Biochemist: The target is a helix-turn-helix domain-containing protein from Escherichia, possibly just one domain of it, and the binder is a 94-residue minibinder.

Target: LNLLSIHSESLIKKKLLLENTSFSKLLLDTRMAFAIKLLKQNRPLKQVSKSCGFSSISYFVCLFRQYYNCTPCEYVKHQLSSGK

Starting design: SADKLQKEIAKNVKKLAEDGDPEVVQKLMQLLNKIMAKAAELAEVDEEDEEKVEEIKKEIKKLLKQIIKVLSGRNSKPAKEMIRMIKLRKKILN

Folding the sequences together gives this model.
Amino acid sequence: LNLLSIHSESLIKKKLLLENTSFSKLLLDTRMAFAIKLLKQNRPLKQVSKSCGFSSISYFVCLFRQYYNCTPCEYVKHQLSSGK
Amino acid sequence: SADKLQKEIAKNVKKLAEDGDPEVVQKLMQLLNKIMAKAAELAEVDEEDEEKVEEIKKEIKKLLKQIIKVLSGRNSKPAKEMIRMIKLRKKILN
Repeated sequence: LNLLSIHSESLIKKKLLLENTSFSKLLLDTRMAFAIKLLKQNRPLKQVSKSCGFSSISYFVCLFRQYYNCTPCEYVKHQLSSGK
Repeated sequence: SADKLQKEIAKNVKKLAEDGDPEVVQKLMQLLNKIMAKAAELAEVDEEDEEKVEEIKKEIKKLLKQIIKVLSGRNSKPAKEMIRMIKLRKKILN
């Protein structure tokens, strides 16, 4: 990134906002993948949420549902039914 | 290109979460969360405050180096792929 001009500074800020979106996606993907691993180990939901870095179980459940199109509880029930 | 990169990142993250040391994965999440907080800080800084902008960029670069160090302690293909992607993103901050 070149900081030699005023236009360069504005472009740098825009690039950093785009990188923030990329890091946000990476963090979300990491949290959700780790959540699946812990749920497969039959960890309590409170422990899963905390281990993934969430302070709110409700928020974790909301994000999990948006990401996987099912709740953690529904995932575990399906896992037990399918043997996966 | 963005779709392909997104799919590749998700694949490597899944493999790292499945095969990786839980402590490594948790440390990665902690460092990423800190980067997110610094990036949000940068979005609120007056762009004319060049000193503050550079300070925050330095902090983000330091956090990215820590992620690379944590992942380098793992000898796994997903960890190595993640390091490569993080180095590319760190280069953009230069």

Where does the binder sit?

Structural biologist: On a helical surface where the target's hydrophobic L16, F23, L26, L27 and F34 lie among charged residues such as K13, E19, D29 and K37. All structures and binding changes here come from computed predictions of each variant's interface, not from measurements.

Biochemist: The starting design is the running best. What happens with M29K and A43E together?

Structural biologist: Binder M29 nestles among target L27, T30, R31, F34 and C52, while A43 grazes target K13 and L17. Predicted binding is far weaker, and no reliable pose emerges. A charge in methionine's largely nonpolar niche is a plausible cause, but this mutant cannot separate the two mutations.

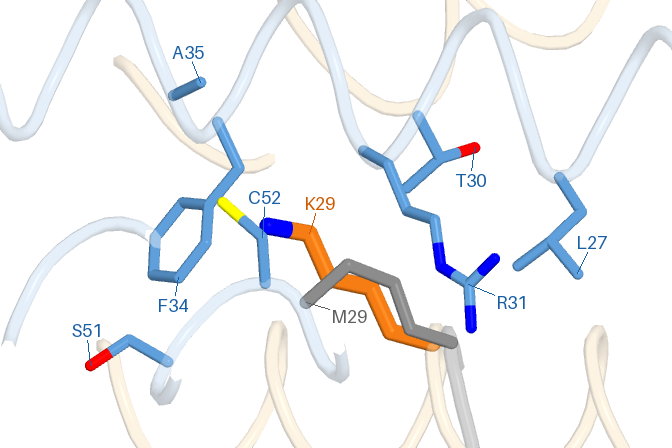
M29K is overlaid on the earlier pose near target L27, T30, R31, F34 and C52, with the old side chain gray, the new one orange and target residues blue. Here and below, any dashes link polar atoms that lie close in one sampled model; the text goes by what most predictions agree on, which may be fewer bonds.

Biochemist: What about L93S?

Structural biologist: L93, in binder helix 4, rests against target L16. Serine weakens predicted binding and leaves the binder's placement uncertain. A small polar side chain probably covers that leucine poorly.

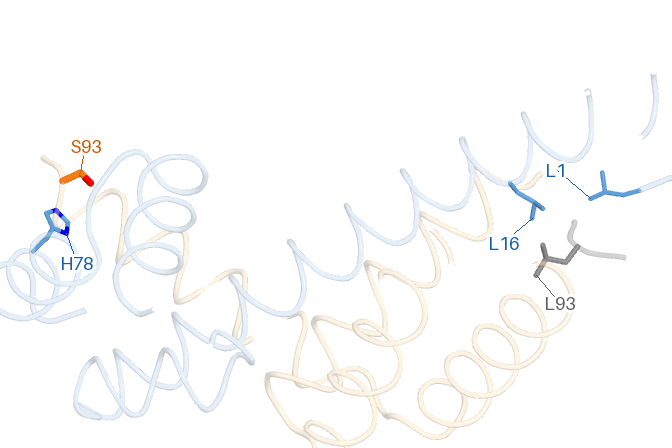
L93S is overlaid on the earlier pose beside target L1, L16 and H78.

Biochemist: And Q30N?

Structural biologist: Q30, in binder helix 2, has no consistent target contact. Predicted binding is essentially unchanged. Asparagine finds no partner either, which likely explains the indifference, and Q30 stays.

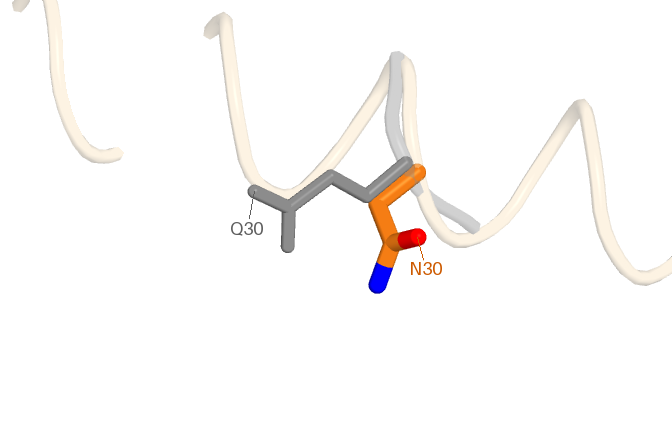
Q30N is shown with no target residue near enough to draw.

Biochemist: What does E47Y do?

Structural biologist: E47 sits in a binder loop against target K13. Predicted binding stays about the same. Tyrosine touches both target E9 and K13, but the added contact brings no evident benefit and the mutation is not kept.

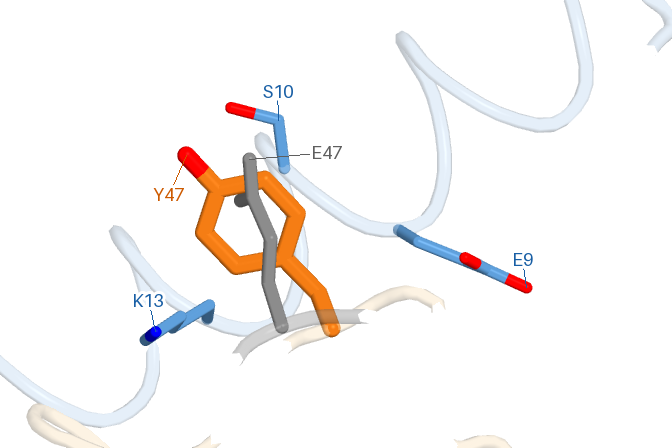
E47Y is shown with target E9, S10 and K13.

Biochemist: How does V13L with I35K fare?

Structural biologist: V13, in binder helix 1, meets target L26, D29 and T30, and I35, in helix 2, lies against target F23. This mutant has much weaker predicted binding, with no dependable pose. Leucine may crowd its site, or lysine may suit the aromatic ring poorly, or both.

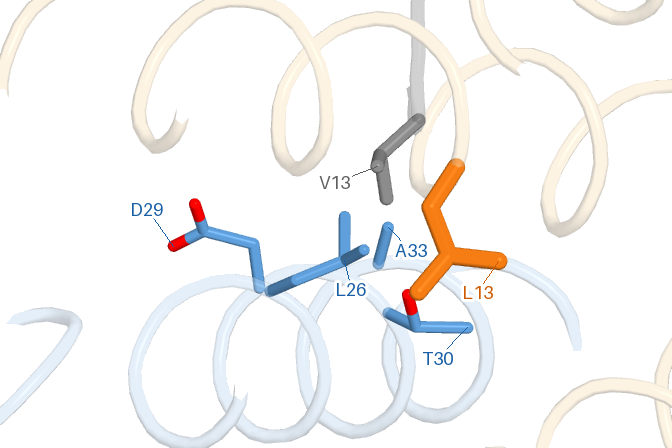
V13L is overlaid on the earlier pose near target L26, D29, T30 and A33.

Biochemist: And V13R with K57V?

Structural biologist: Binder V13 has those same partners, and K57, in helix 3, brushes target L16. Predicted binding is weaker. Arginine keeps target L26 and forms a salt bridge with D29 but loses T30. Binder V57 makes no lasting contact, and A39 loses target N20. The salt bridge may not repay the lost packing, though either mutation could be responsible.

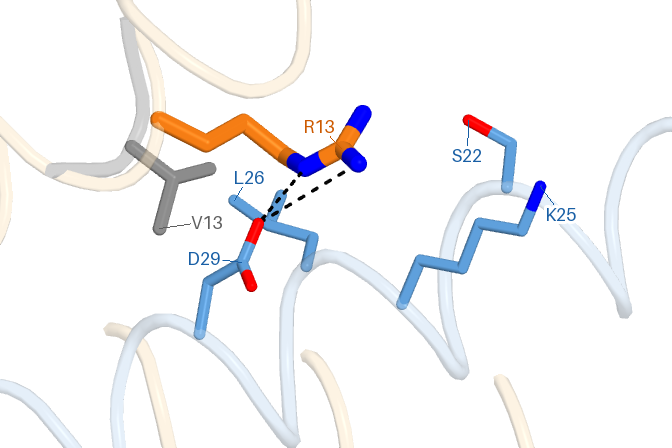
V13R is shown near target S22, K25, L26 and D29, with the old binder overlaid on the new pose.

Biochemist: What happens with Q26N?

Structural biologist: Q26, in binder helix 2, leans on target F34 and hydrogen-bonds to the backbone of target S51. The mutation weakens predicted binding. Asparagine only skims S51, although binder K14 gains contact with target A33. One methylene shorter, the amide probably cannot reach its hydrogen-bond partner.

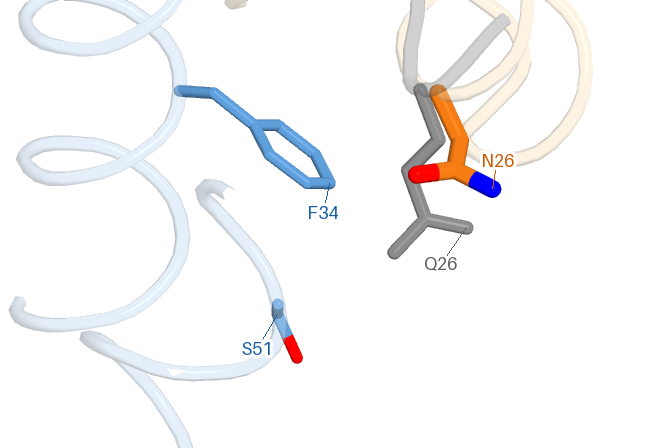
Q26N is shown with target F34 and S51.

Biochemist: What about L32I?

Structural biologist: L32, in binder helix 2, fits against target F23, L26 and L27. Predicted binding becomes far weaker, and there is no trustworthy pose to read contacts from. Isoleucine is the same size but branches closer to the backbone, so shape probably matters here as well as hydrophobicity.

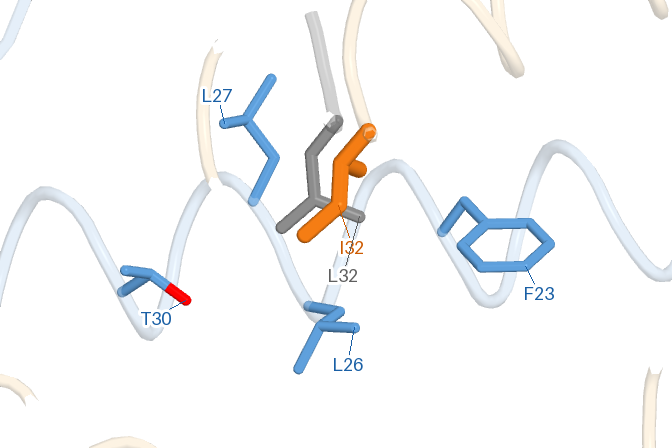
L32I is shown with target F23, L26, L27 and T30.

Biochemist: And A17L?

Structural biologist: A17, in binder helix 1, touches target A33, and its backbone hydrogen-bonds to target K37. Leucine gives weaker predicted binding. It keeps those interactions and adds packing against target F34 and K37, but binder G20 and Q26 lose their hydrogen bonds to the target, and V13 loses target D29. The bulk seems to nudge neighbouring contacts apart.

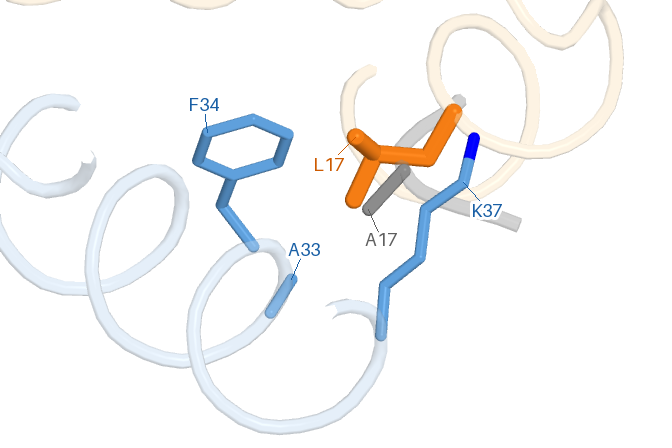
A17L is shown with target A33, F34 and K37.

Biochemist: What does M29E do?

Structural biologist: It replaces the methionine lodged among target L27, T30, R31, F34 and C52. Predicted binding is much weaker, with no credible placement. Even with target R31 nearby, burying a carboxylate is probably too costly. The earlier lysine mutant also fits a preference for a nonpolar side chain.

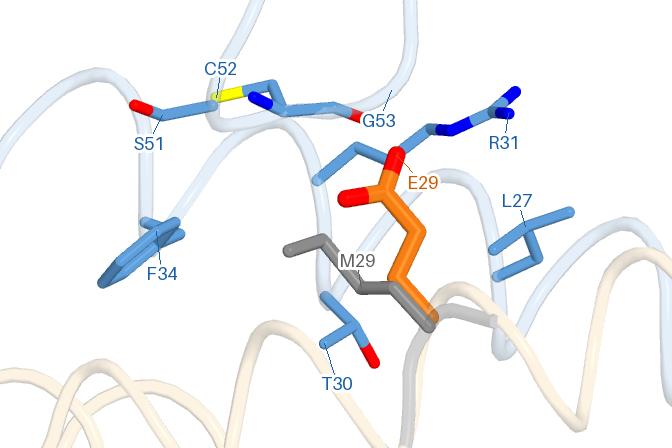
M29E is overlaid on the earlier pose near target L27, T30, R31, F34 and C52.

Biochemist: And Q26H?

Structural biologist: This again replaces the glutamine that touches target F34 and hydrogen-bonds to the S51 backbone. Predicted binding is weaker. Histidine loses both interactions and merely grazes S51, as asparagine does. Its rigid ring probably cannot reproduce glutamine's reach and geometry.

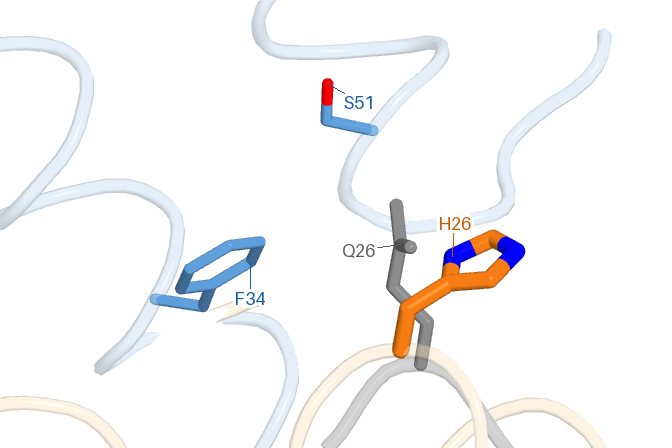
Q26H is shown with target F34 and S51.

Biochemist: How about I9N with V13Q?

Structural biologist: Both binder residues touch target L26 from helix 1, and V13 also meets target D29 and T30. The pair makes predicted binding far weaker and leaves the pose unresolved. Polar amides likely make poor partners for that leucine, though neither mutation can be singled out.

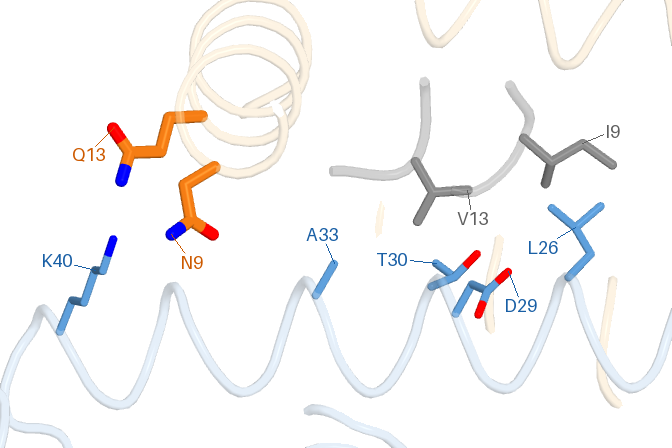
V13Q and I9N are overlaid on the earlier pose near target L26, D29, T30 and A33.

Biochemist: What happens with A39I?

Structural biologist: A39, in binder helix 2, touches target N20. Predicted binding is stronger, and this mutant replaces the starting design as the running best. Isoleucine keeps N20 and reaches target L17 and F23, while binder L42 gains target K13 and binder E50 gains target E9. The larger nonpolar side chain probably fills space that alanine leaves empty.

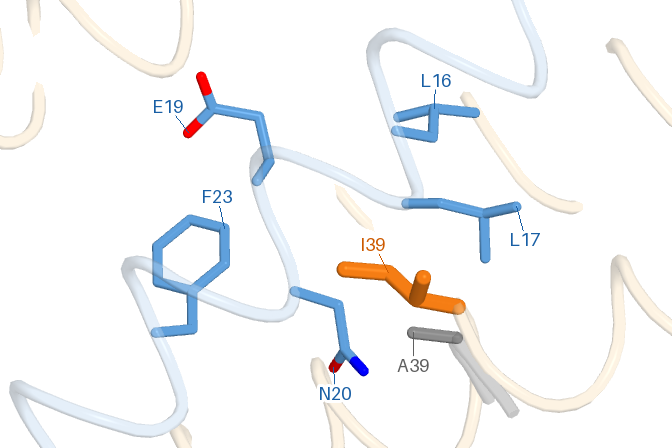
A39I is shown with target L16, L17, E19, N20 and F23.

Biochemist: And I9V with E50R?

Structural biologist: Binder I9 rests on target L26, and E50, in helix 3, lies against the similarly charged target E9. Predicted binding is about level with the running best, so neither mutation is kept. Valine still touches L26, arginine has no regular partner, and binder A17 loses its hydrogen bond to target K37. Lost contacts may offset any relief of repulsion.

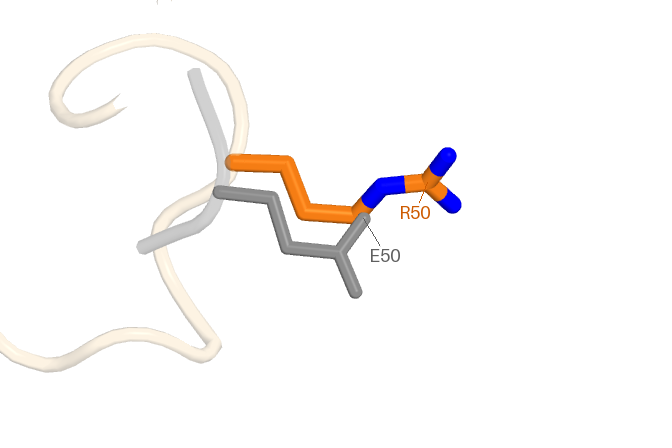
E50R is shown with the old binder overlaid on the new pose and no target residue near enough to draw.

Biochemist: How does M36V with A43M fare?

Structural biologist: Both are in binder helix 2, where M36 meets target F23, S24 and L27, and A43 brushes target K13. The pair strengthens predicted binding and joins the running best. Valine keeps F23 and S24, while binder N33 picks up L27. M43 lies against target L16 and L17, and binder M82 gains target L26. Binder I39 trades target L17 for E19, L42 loses target K13, and A17 loses its hydrogen bond. Covering the two leucines plausibly helps, but neither mutation is tested alone.

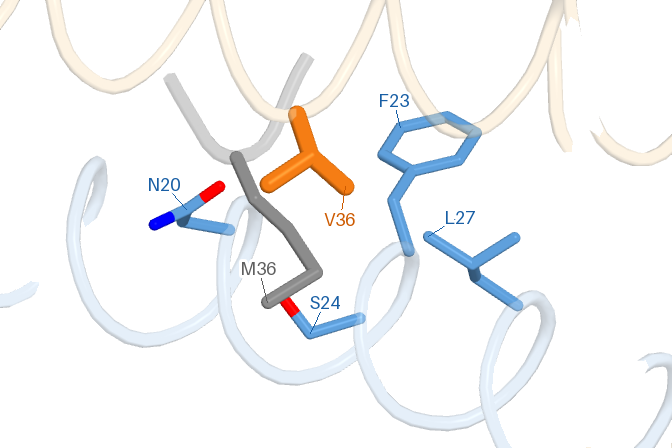
M36V is shown with target N20, F23, S24 and L27.

Biochemist: What about S72A?

Structural biologist: S72, in binder helix 3, has no persistent target contact. Predicted binding hardly moves, so serine stays. Alanine also lies off the interface, which probably explains the result, although binder R89 loses its packing against target E19.

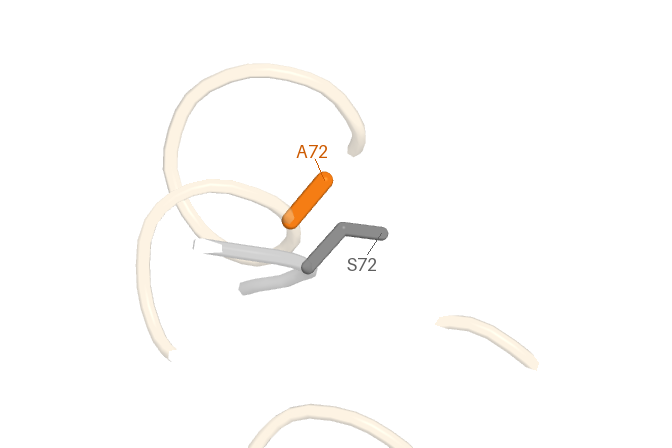
S72A is shown with no target residue near enough to draw.

Biochemist: And L32V?

Structural biologist: Binder L32 still sits against target F23, L26 and L27. With valine, predicted binding is weaker. All three partners remain, though binder K14 loses target A33, so the contacts explain little. Valine shares isoleucine's early branching, which may fit this site or the helix less well.

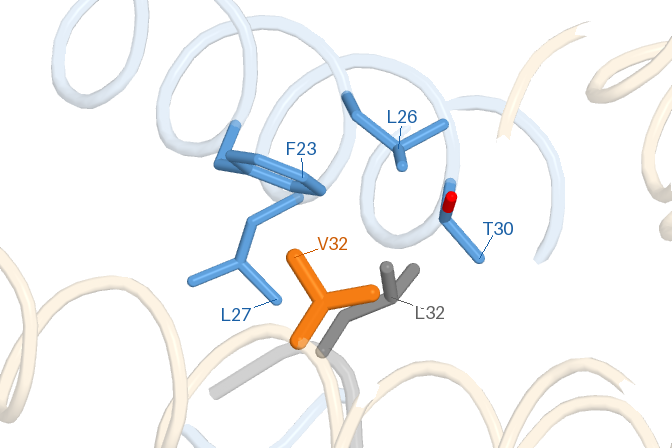
L32V is shown with target F23, L26, L27 and T30.

Biochemist: What does N33I do?

Structural biologist: N33, in binder helix 2, touches target L27. The mutant has weaker predicted binding. Isoleucine keeps L27 and adds target R31, binder M43 gains a backbone hydrogen bond to target K13, and binder I39 loses target E19. These changes do not clearly account for the decline.

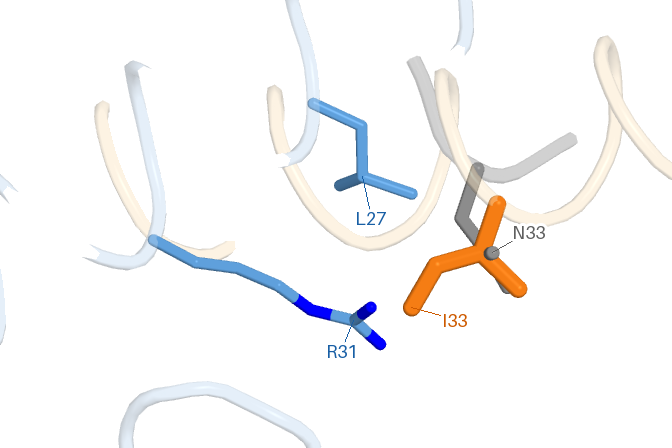
N33I is shown with target L27 and R31.

Biochemist: And L93F?

Structural biologist: In the running best, binder L93 no longer holds a consistent target contact. Phenylalanine makes predicted binding stronger and is kept. It only grazes target L16, while the backbone of binder M43 gains a hydrogen bond to target K13. That bond also appears with N33I, so the reason is unclear, though the serine result likewise suggests that nonpolar bulk suits this position.

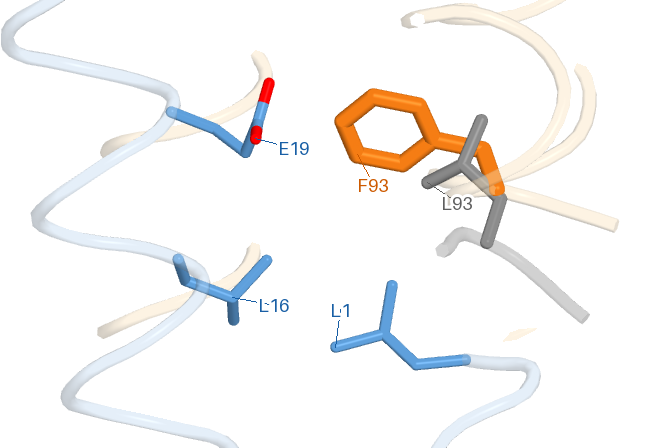
L93F is shown with target L1, L16 and E19.

Biochemist: Which design is best overall?

Structural biologist: The one carrying M36V, A39I, A43M and L93F. Its predicted binding is far stronger than the starting design's, and its interface is modelled with confidence.

Final design: SADKLQKEIAKNVKKLAEDGDPEVVQKLMQLLNKIVAKIAELMEVDEEDEEKVEEIKKEIKKLLKQIIKVLSGRNSKPAKEMIRMIKLRKKIFN

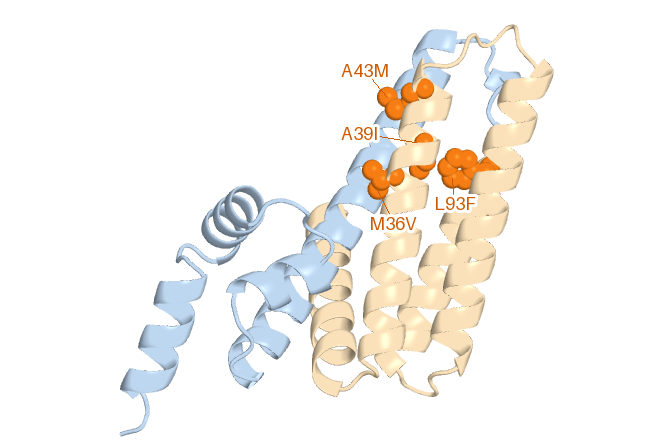
The final complex is shown with the target pale blue, the binder pale orange and the side chains that differ from the start as orange spheres.

Biochemist: So what does this target want from a binder?

Structural biologist: The predictions favor a nonpolar face on binder helix 2, with methionine at 29 and leucine at 32 against target F23, L26, L27 and F34. They favor extending that face with isoleucine at 39 and, as a pair, valine at 36 and methionine at 43, which covers target L16 and L17. Around it, they prefer valine at binder position 13, a small alanine at 17, glutamine at 26 to reach the target S51 backbone, and phenylalanine at 93.

They disfavor charge at binder position 29, early branching at 32, bulk at 17, asparagine or histidine at 26, isoleucine at 33 and serine at 93. Polar replacements at 9, 13 and 35 also look unfavorable, though that evidence comes only from paired mutations. Extra contacts alone do not guarantee stronger predicted binding, especially when they displace existing ones.